# Mutations in a nanobody designed against a sensor histidine kinase

The target was a sensor histidine kinase from Nocardioides, possibly a single domain: MLTTVNADSDRLSRLIAELLDVARIDTGRLSLFPRPADLEVLVQRVVESVRAGTSRPVVLLVSRPLPEAHVDPDKFTQVITNLIENGIRHGEGVVSVSLAALPAEADFSGVLLTVDDEGDGIPEEMRRRVFTKFWKHGERGGSGLGMYIVNGLVRAHGGVLTIDDSPAGGARISIAWPQDDRRQM

Starting nanobody, numbered sequentially: QVQLQESGGGLVQPGGSLRLSCAASGSTFADSVFGWYRQDPGKGRELVALILPDGETYYAGSVKGRFTISRDNAKNTVYLEMSSLKPEDTAVYYCNAYRLGPGFELKHFWGQGTQVTVSS

Predicted complex (target, then binder):
Amino acid sequence: MLTTVNADSDRLSRLIAELLDVARIDTGRLSLFPRPADLEVLVQRVVESVRAGTSRPVVLLVSRPLPEAHVDPDKFTQVITNLIENGIRHGEGVVSVSLAALPAEADFSGVLLTVDDEGDGIPEEMRRRVFTKFWKHGERGGSGLGMYIVNGLVRAHGGVLTIDDSPAGGARISIAWPQDDRRQM
Amino acid sequence: QVQLQESGGGLVQPGGSLRLSCAASGSTFADSVFGWYRQDPGKGRELVALILPDGETYYAGSVKGRFTISRDNAKNTVYLEMSSLKPEDTAVYYCNAYRLGPGFELKHFWGQGTQVTVSS
Repeated sequence: MLTTVNADSDRLSRLIAELLDVARIDTGRLSLFPRPADLEVLVQRVVESVRAGTSRPVVLLVSRPLPEAHVDPDKFTQVITNLIENGIRHGEGVVSVSLAALPAEADFSGVLLTVDDEGDGIPEEMRRRVFTKFWKHGERGGSGLGMYIVNGLVRAHGGVLTIDDSPAGGARISIAWPQDDRRQM
Repeated sequence: QVQLQESGGGLVQPGGSLRLSCAASGSTFADSVFGWYRQDPGKGRELVALILPDGETYYAGSVKGRFTISRDNAKNTVYLEMSSLKPEDTAVYYCNAYRLGPGFELKHFWGQGTQVTVSS
């Protein structure tokens, strides 16, 4: 009885925090404190934390050297945590997180972060809808705000988020994180 | 590119053992993640076991305690030791390798598969 009440209170608190983030995104009042950061260090911490809570393999692959990226570390951590948890919740098999320097032909210098799962993927016709508020797929969806918040945070950093088919058969979510401040005008 | 060749499949009775091998050629073996997957007819592929470059391993719950994955970097070979085999383990077993390729792409390479049949 007490455990159920505490779990429900925790879920409500998380939903409230997410709704506040959504409101800040919608009104342009999102406060970011970006600075040069080592994304490998941040991602490694998240991967270690998530591994403790799941039996699913979560693998980090890094192509070194990496430049620093200009990110708010707390907001970046929120983004990667949401992506990994989404891969665990909706996928099967391995969740792979990859870091590499953006290629020389990219529009800007920075880091490419990719999260791949081995589930059913995200159909092309659904890829625009995934970023809408309260979008859920199946009965196991959370609040439906996670991907909306992820997209808002990535755009606020001047990054670019894409969804593709994973070579592993599931979804691939890729984020290009700029090395320098590229906030949109 | 990476070429993978599986061997060691066959017919065994329940409770028996097999050792699958996956010889890798073409690319840097030491940086790759290797996995064994299996597929029944009419089903998707299931992750069976995974081994990371640093030697860390993962196993599907259905095989944990019965199967052991290992790698020998000197021989560019990955192994799956299977013991206490059950009829449910009957499948085509595929070796998979992946790593970050040139230009940041996560690239997967697959072998041709080897049949394991557990039947009395």

All structures and binding effects described here were computed, not measured.

## 1. Y58->E/F104->V/L106->P

When Y58->E/F104->V/L106->P was introduced, binding was predicted to weaken greatly. Originally, binder Y58 hydrogen-bonded to target R51 and packed against P57, F104 covered target A100 and P103, and L106 met target D116. The variant could not be placed reliably, leaving each mutation's effect unresolved.

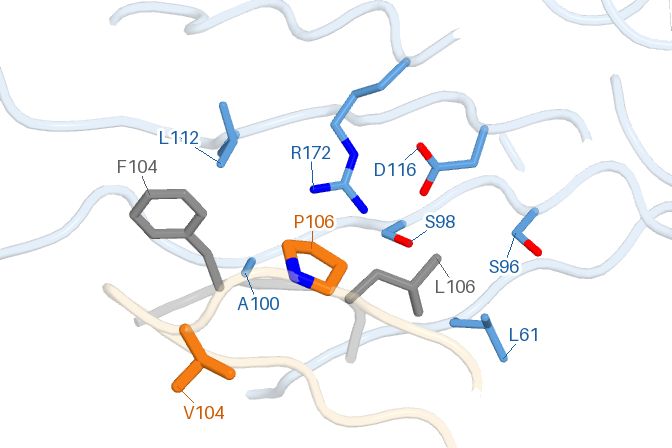
L106->P and F104->V (old side chains gray, new orange) with target L61, A100 and D116 (blue). Dashes in these pictures mark polar contacts in a single prediction; a bond that most other predictions lack is treated as absent in the text.

## 2. E105->N/L106->I

Adding E105->N/L106->I was expected to make binding much weaker. Binder E105 had lacked a persistent contact, while L106 had rested against target D116. No dependable complex emerged, and these sparse contacts did not explain the loss.

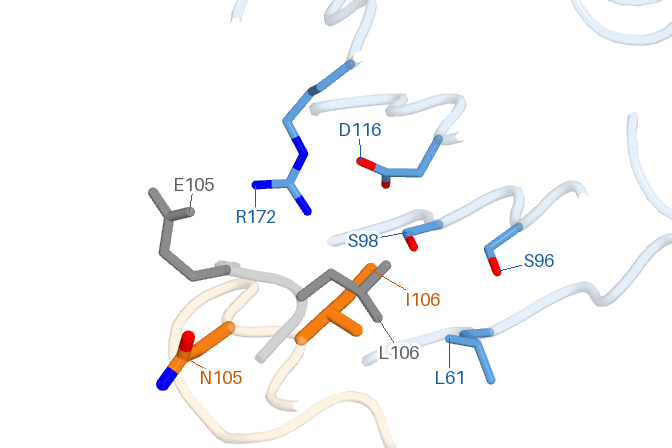
L106->I and E105->N with target S98, D116 and R172.

## 3. Y98->F/L106->R

The Y98->F/L106->R variant was computed to be strongly detrimental. Phenylalanine lacked the hydroxyl available to binder Y98 for its hydrogen bond to target S96, and arginine put a long, charged chain where leucine had met target D116. Either could have mattered, but the binding geometry was uncertain.

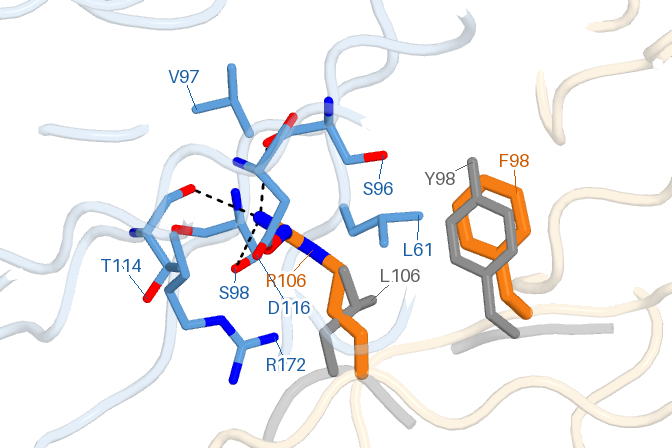
L106->R and Y98->F with target L61, S96 and D116.

## 4. E56->S/Y58->D

In the model, E56->S/Y58->D looked like a far worse binder than the parent sequence. Binder E56 had only grazed target R51, whereas Y58 had engaged both R51 and P57. Losing tyrosine seemed the likelier cause, although no reliable structure supported this.

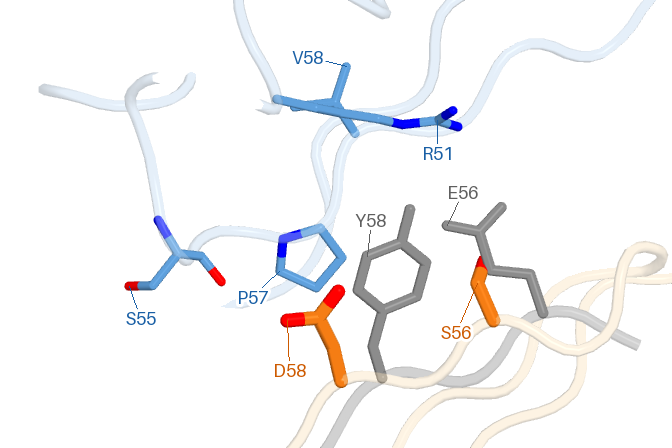
Y58->D and E56->S with target R51 and P57.

## 5. G101->Y/F104->Y

The predicted binding outlook for G101->Y/F104->Y was strongly positive, and this became the parent sequence. Binder position 104 kept target A100 and exchanged P103 for L112, while position 101 made no lasting contact before or after. Elsewhere, binder E56 gained a salt bridge to target R51, and binder L47 lost target V94. Altered aromatic packing may have helped, but neither mutation was tested alone.

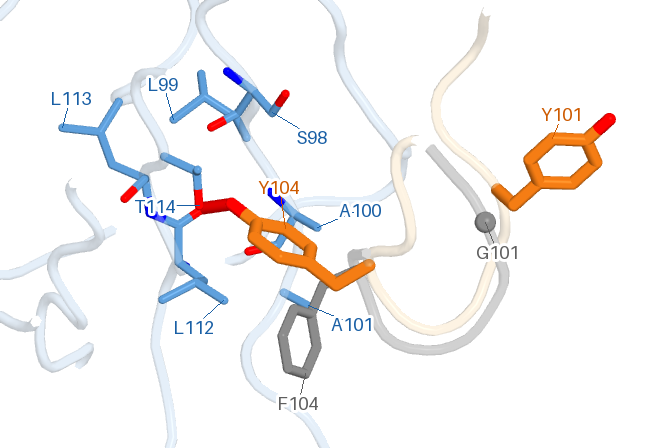
F104->Y and G101->Y with target A100 and L112.

## 6. V33->Y/Y58->N

Under V33->Y/Y58->N, modelled binding was far worse. Binder V33 had brushed target V59 and L61, and Y58 in this parent lay against target R56 and P57. The variant had no trustworthy placement; crowding at 33 and lost ring packing at 58 were both plausible.

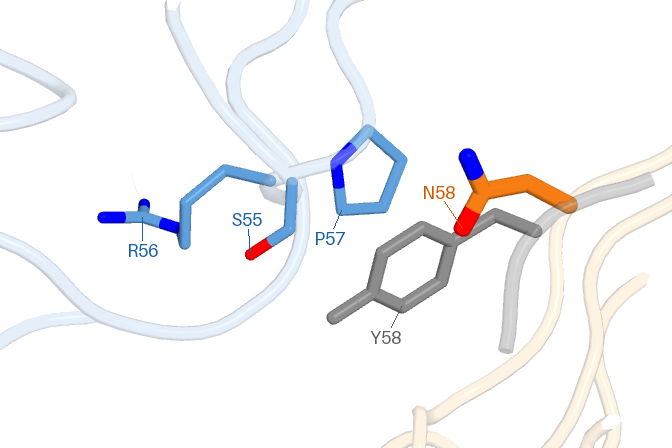
Y58->N with target S55, R56 and P57.

## 7. E56->Q/Y98->R/H108->Y

When E56->Q/Y98->R/H108->Y was introduced, binding was predicted to improve, and all three mutations were carried forward. Arginine at binder position 98 preserved the hydrogen bond to target S96, packed against V94 instead of L61, and formed a salt bridge with E118. Binder H108 had contacted only target A168; tyrosine also reached P167 and hydrogen-bonded to D116. These pairings with acidic residues probably outweighed the salt bridge to target R51 that binder Q56 gave up.

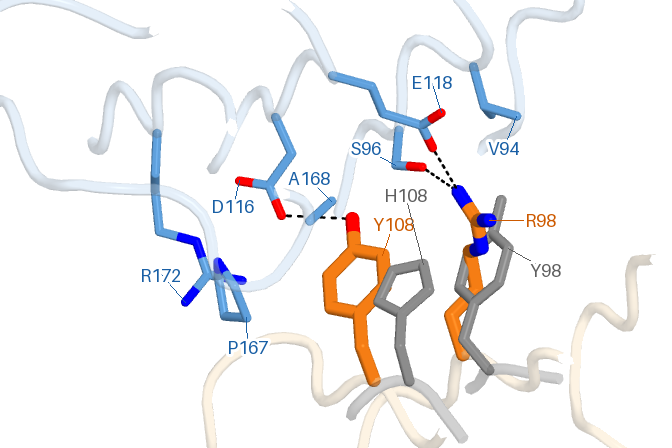
H108->Y and Y98->R with target S96, D116, E118 and P167.

## 8. A30->S/E105->D

Adding A30->S/E105->D was expected to leave binding about the same, and the parent sequence was retained. Binder position 30 had no stable contact in either form. Aspartate at 105 kept glutamate's salt bridge to target R172, suggesting that either acidic side chain sufficed.

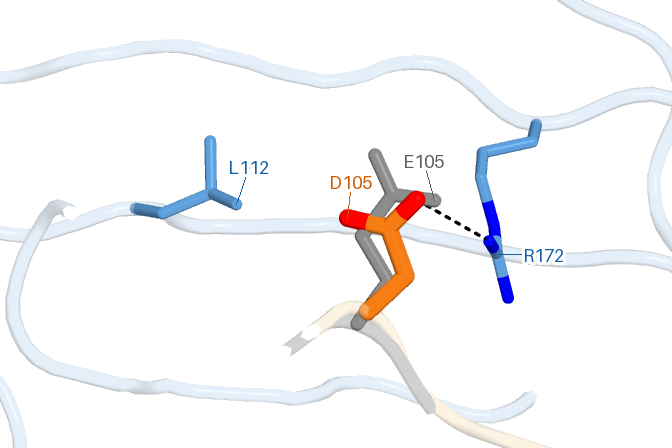
E105->D with target L112 and R172.

## 9. R99->L/L106->I

The R99->L/L106->I variant was computed to be beneficial and became the parent sequence. Binder I106 kept leucine's contacts with target L61 and S98 and its backbone hydrogen bond to R172, while also reaching S96. Binder position 99 remained marginal, Y58 regained its hydrogen bond to target R51, and Y104 picked up target P103. Isoleucine's branching may have fitted the strand surface better, although it was not isolated. The loss in variant 2 thus probably reflected E105->N or the earlier background.

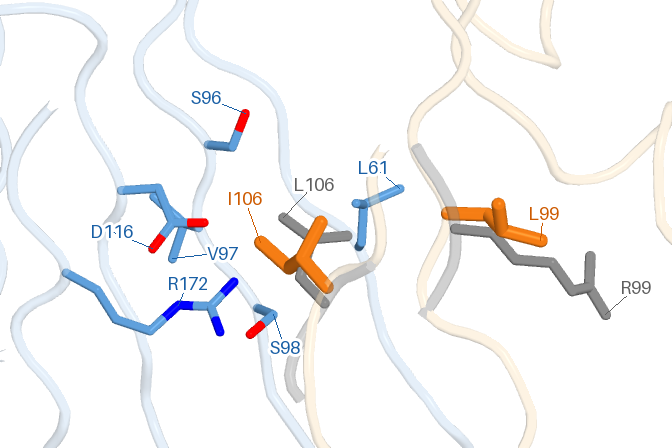
L106->I and R99->L with target L61, S96, S98 and R172.

## 10. R98->M/L100->M/Y104->W

As modelled, R98->M/L100->M/Y104->W looked like a worse binder than the parent sequence. Binder M98 still touched target V94 but lost the polar links to S96 and E118, a likely cost of removing arginine's charged group. Binder M100 lost target V62, while W104 kept tyrosine's packing partners.

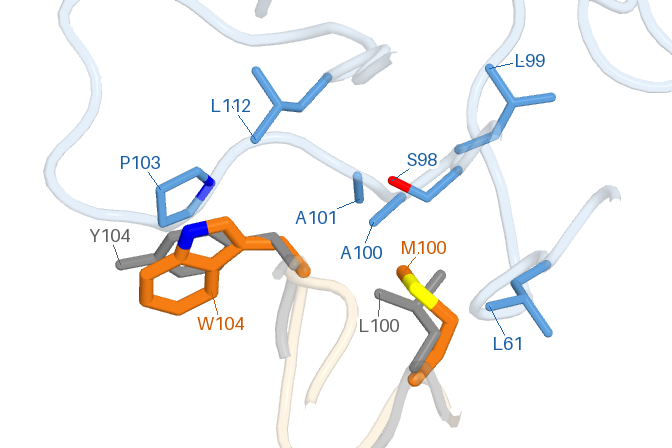
L100->M and Y104->W with target L61, P103 and L112.

## 11. Y58->L/I106->T

The computed binding outlook for Y58->L/I106->T was strongly negative. Binder L58 retained target P57 but not the hydrogen bond to R51. Binder T106 hydrogen-bonded to target S98 but surrendered isoleucine's packing on L61, S96 and S98. Binder L50, L52 and Y104 also lost contacts, suggesting a broadly loosened interface.

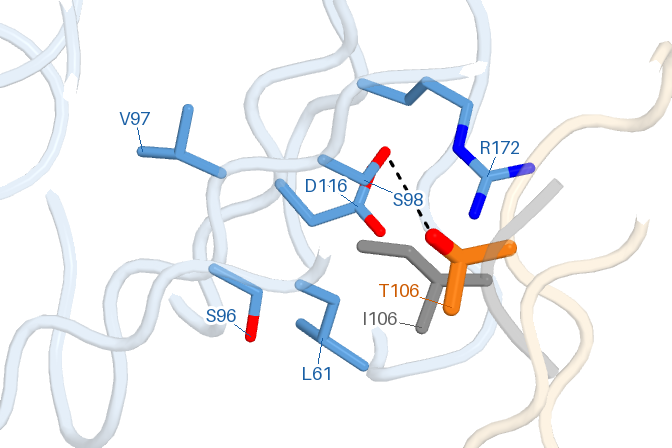
I106->T with target L61, S96 and S98.

## 12. Y58->D/Y104->F/Y108->F

Under Y58->D/Y104->F/Y108->F, predicted binding was much worse. Binder positions 58 and 108 lost their hydrogen bonds to target R51 and D116, respectively. Binder F104 left target P103 and L112 and only skimmed A100. The tyrosine hydroxyls may therefore have mattered, although their contributions could not be separated.

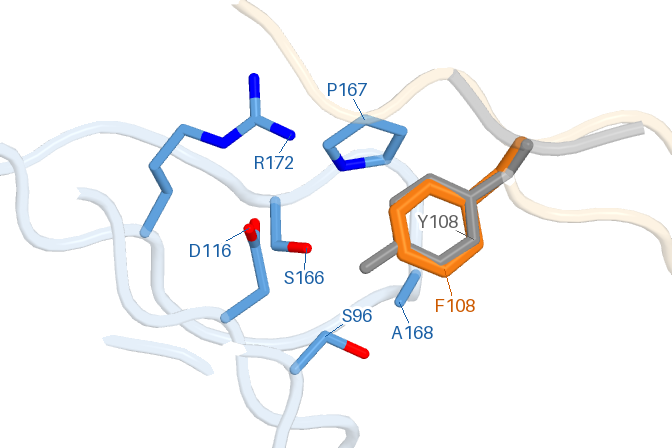
Y108->F with target D116, P167 and A168.

## 13. L50->I/L99->M

When L50->I/L99->M was introduced, binding was predicted to stay about the same, and neither mutation was kept. Binder I50 held target V94 but released P57, and M99, like leucine, scarcely reached target L61. Both hydrophobic exchanges appeared tolerable.

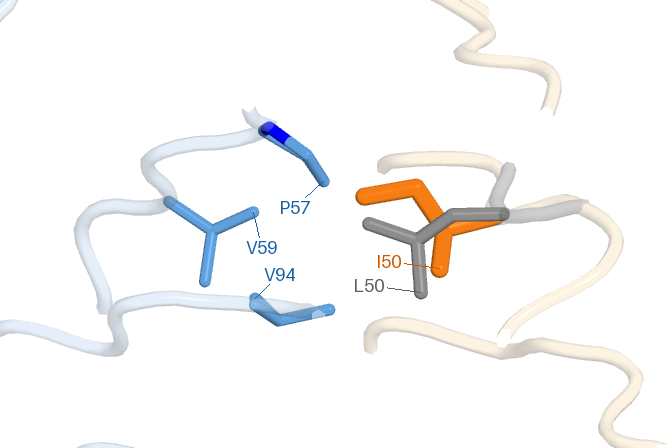
L50->I with target P57, V59 and V94.

## 14. L99->I/L100->Y/Y104->F

Adding L99->I/L100->Y/Y104->F was expected to weaken binding sharply. Binder L100 had spanned target L61, V62, S63 and S98; tyrosine met only S63 and A100, perhaps being too bulky for the same site. Binder F104 again lost target P103 and L112, and position 99 lost its faint contact.

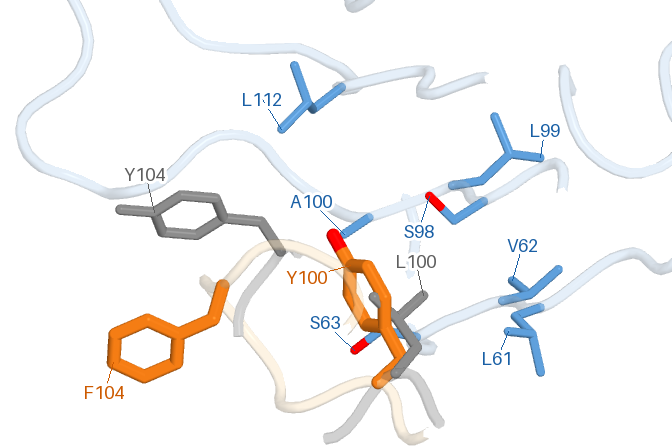
L100->Y and Y104->F with target L61, S63, A100 and L112.

## 15. L50->A/Y58->F/G103->L

The L50->A/Y58->F/G103->L variant was computed to be detrimental. The short binder A50 no longer reached target P57 or V94, and F58 lay against target R51 and P57 without hydrogen bonding. A new backbone hydrogen bond between binder L103 and target S63 apparently did not compensate.

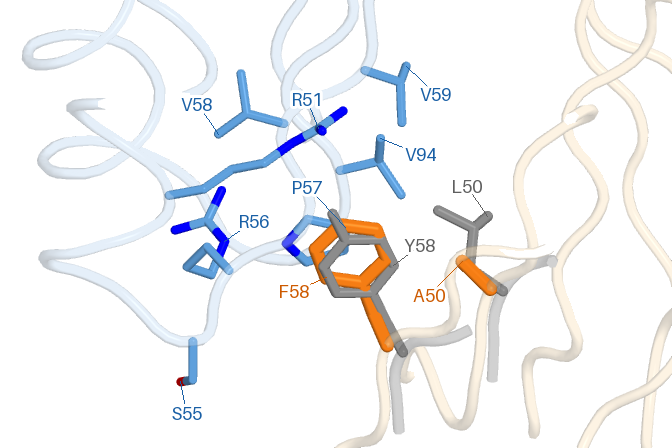
Y58->F and L50->A with target R51, P57 and V94.

## 16. L100->N/E105->Y/I106->D

In the prediction, L100->N/E105->Y/I106->D looked like a much poorer binder than the parent sequence. Binder Y105 lost the salt bridge to target R172, and D106 lost isoleucine's packing and backbone hydrogen bond. Binder N100 bonded to the backbone of target V62 but left S63 and S98. Polar groups at 100 and 106 seemed poor substitutes for aliphatic bulk.

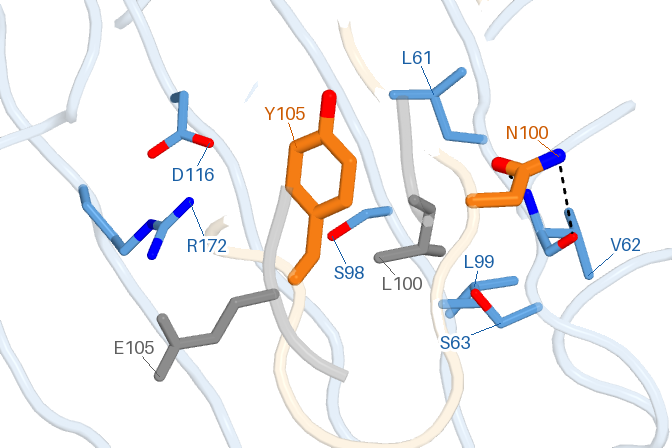
L100->N and E105->Y with target V62, S98 and R172.

## 17. R98->T/L99->F

The modelled binding outlook for R98->T/L99->F was strongly negative. Short, neutral T98 in the binder lost the contact with target V94, the hydrogen bond to S96 and the salt bridge to E118. Binder position 99 stayed peripheral, making arginine's removal the likelier cause.

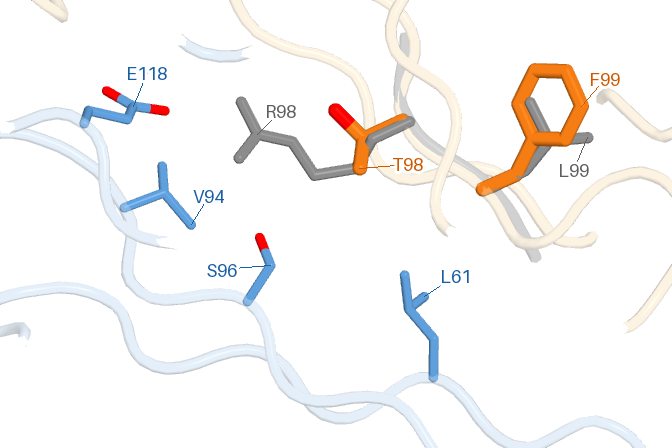
R98->T and L99->F with target V94, S96 and E118.

## 18. Y104->W/Y108->G

Under Y104->W/Y108->G, computed binding was far worse, with no credible arrangement of the complex. Glycine removed the binder side chain that had engaged target D116, P167 and A168. Because binder W104 had preserved its packing in variant 10, the mutation at 108 was the more probable cause.

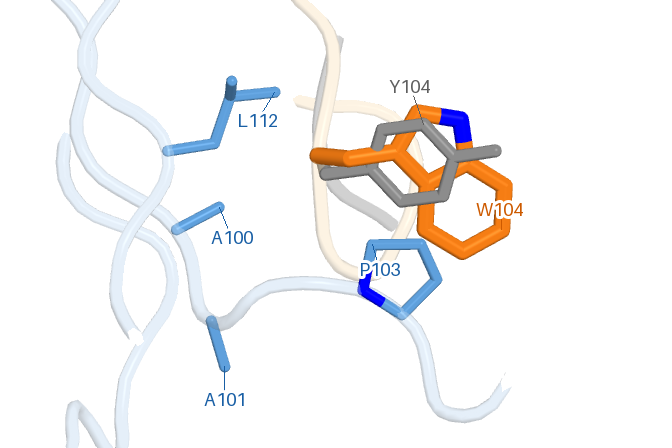
Y104->W with target P103 and L112.

## Final design and target preferences

Variant 9 was the best overall, carrying E56->Q/Y98->R/R99->L/G101->Y/F104->Y/L106->I/H108->Y. It was predicted to bind far better than the starting nanobody, through a confidently modelled interface.

Final sequence: QVQLQESGGGLVQPGGSLRLSCAASGSTFADSVFGWYRQDPGKGRELVALILPDGQTYYAGSVKGRFTISRDNAKNTVYLEMSSLKPEDTAVYYCNARLLYPGYEIKYFWGQGTQVTVSS

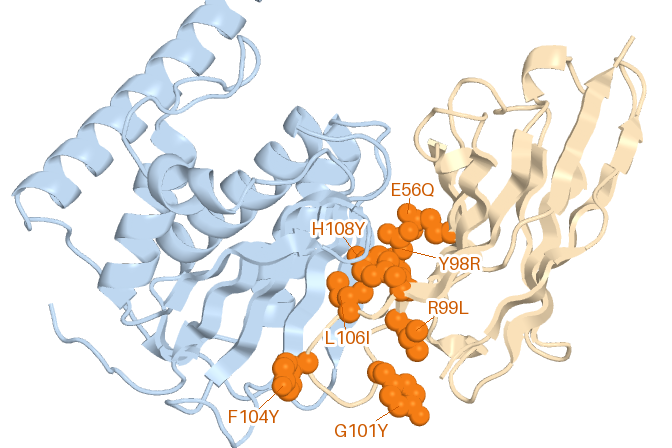
The final complex, with the target pale blue, the binder pale orange and mutated side chains as orange spheres.

The predictions favored branched aliphatic residues in CDR3, L100 and I106, over the target strands around L61 and S98. Beside them, they favored binder arginine at 98 for target S96 and E118, an acid at 105 for target R172, tyrosine at 108 for target D116, P167 and A168, and tyrosine at 104 for target P103 and L112. Outside CDR3, binder Y58 engaged target R51 and P57, binder Y37 bonded to target E118, and binder leucines 47, 50 and 52 covered target P57, V59 and V94.

These preferences were inferred from combined mutations. Conservative changes at binder positions 30, 50, 99 and 105 could be tolerated. The predictions disfavored replacing Y58, shortening 50 or 108, removing the tyrosine hydroxyls at 104 and 108, losing the polar reach of 98, or placing polar or aromatic residues at 100 and polar ones at 106.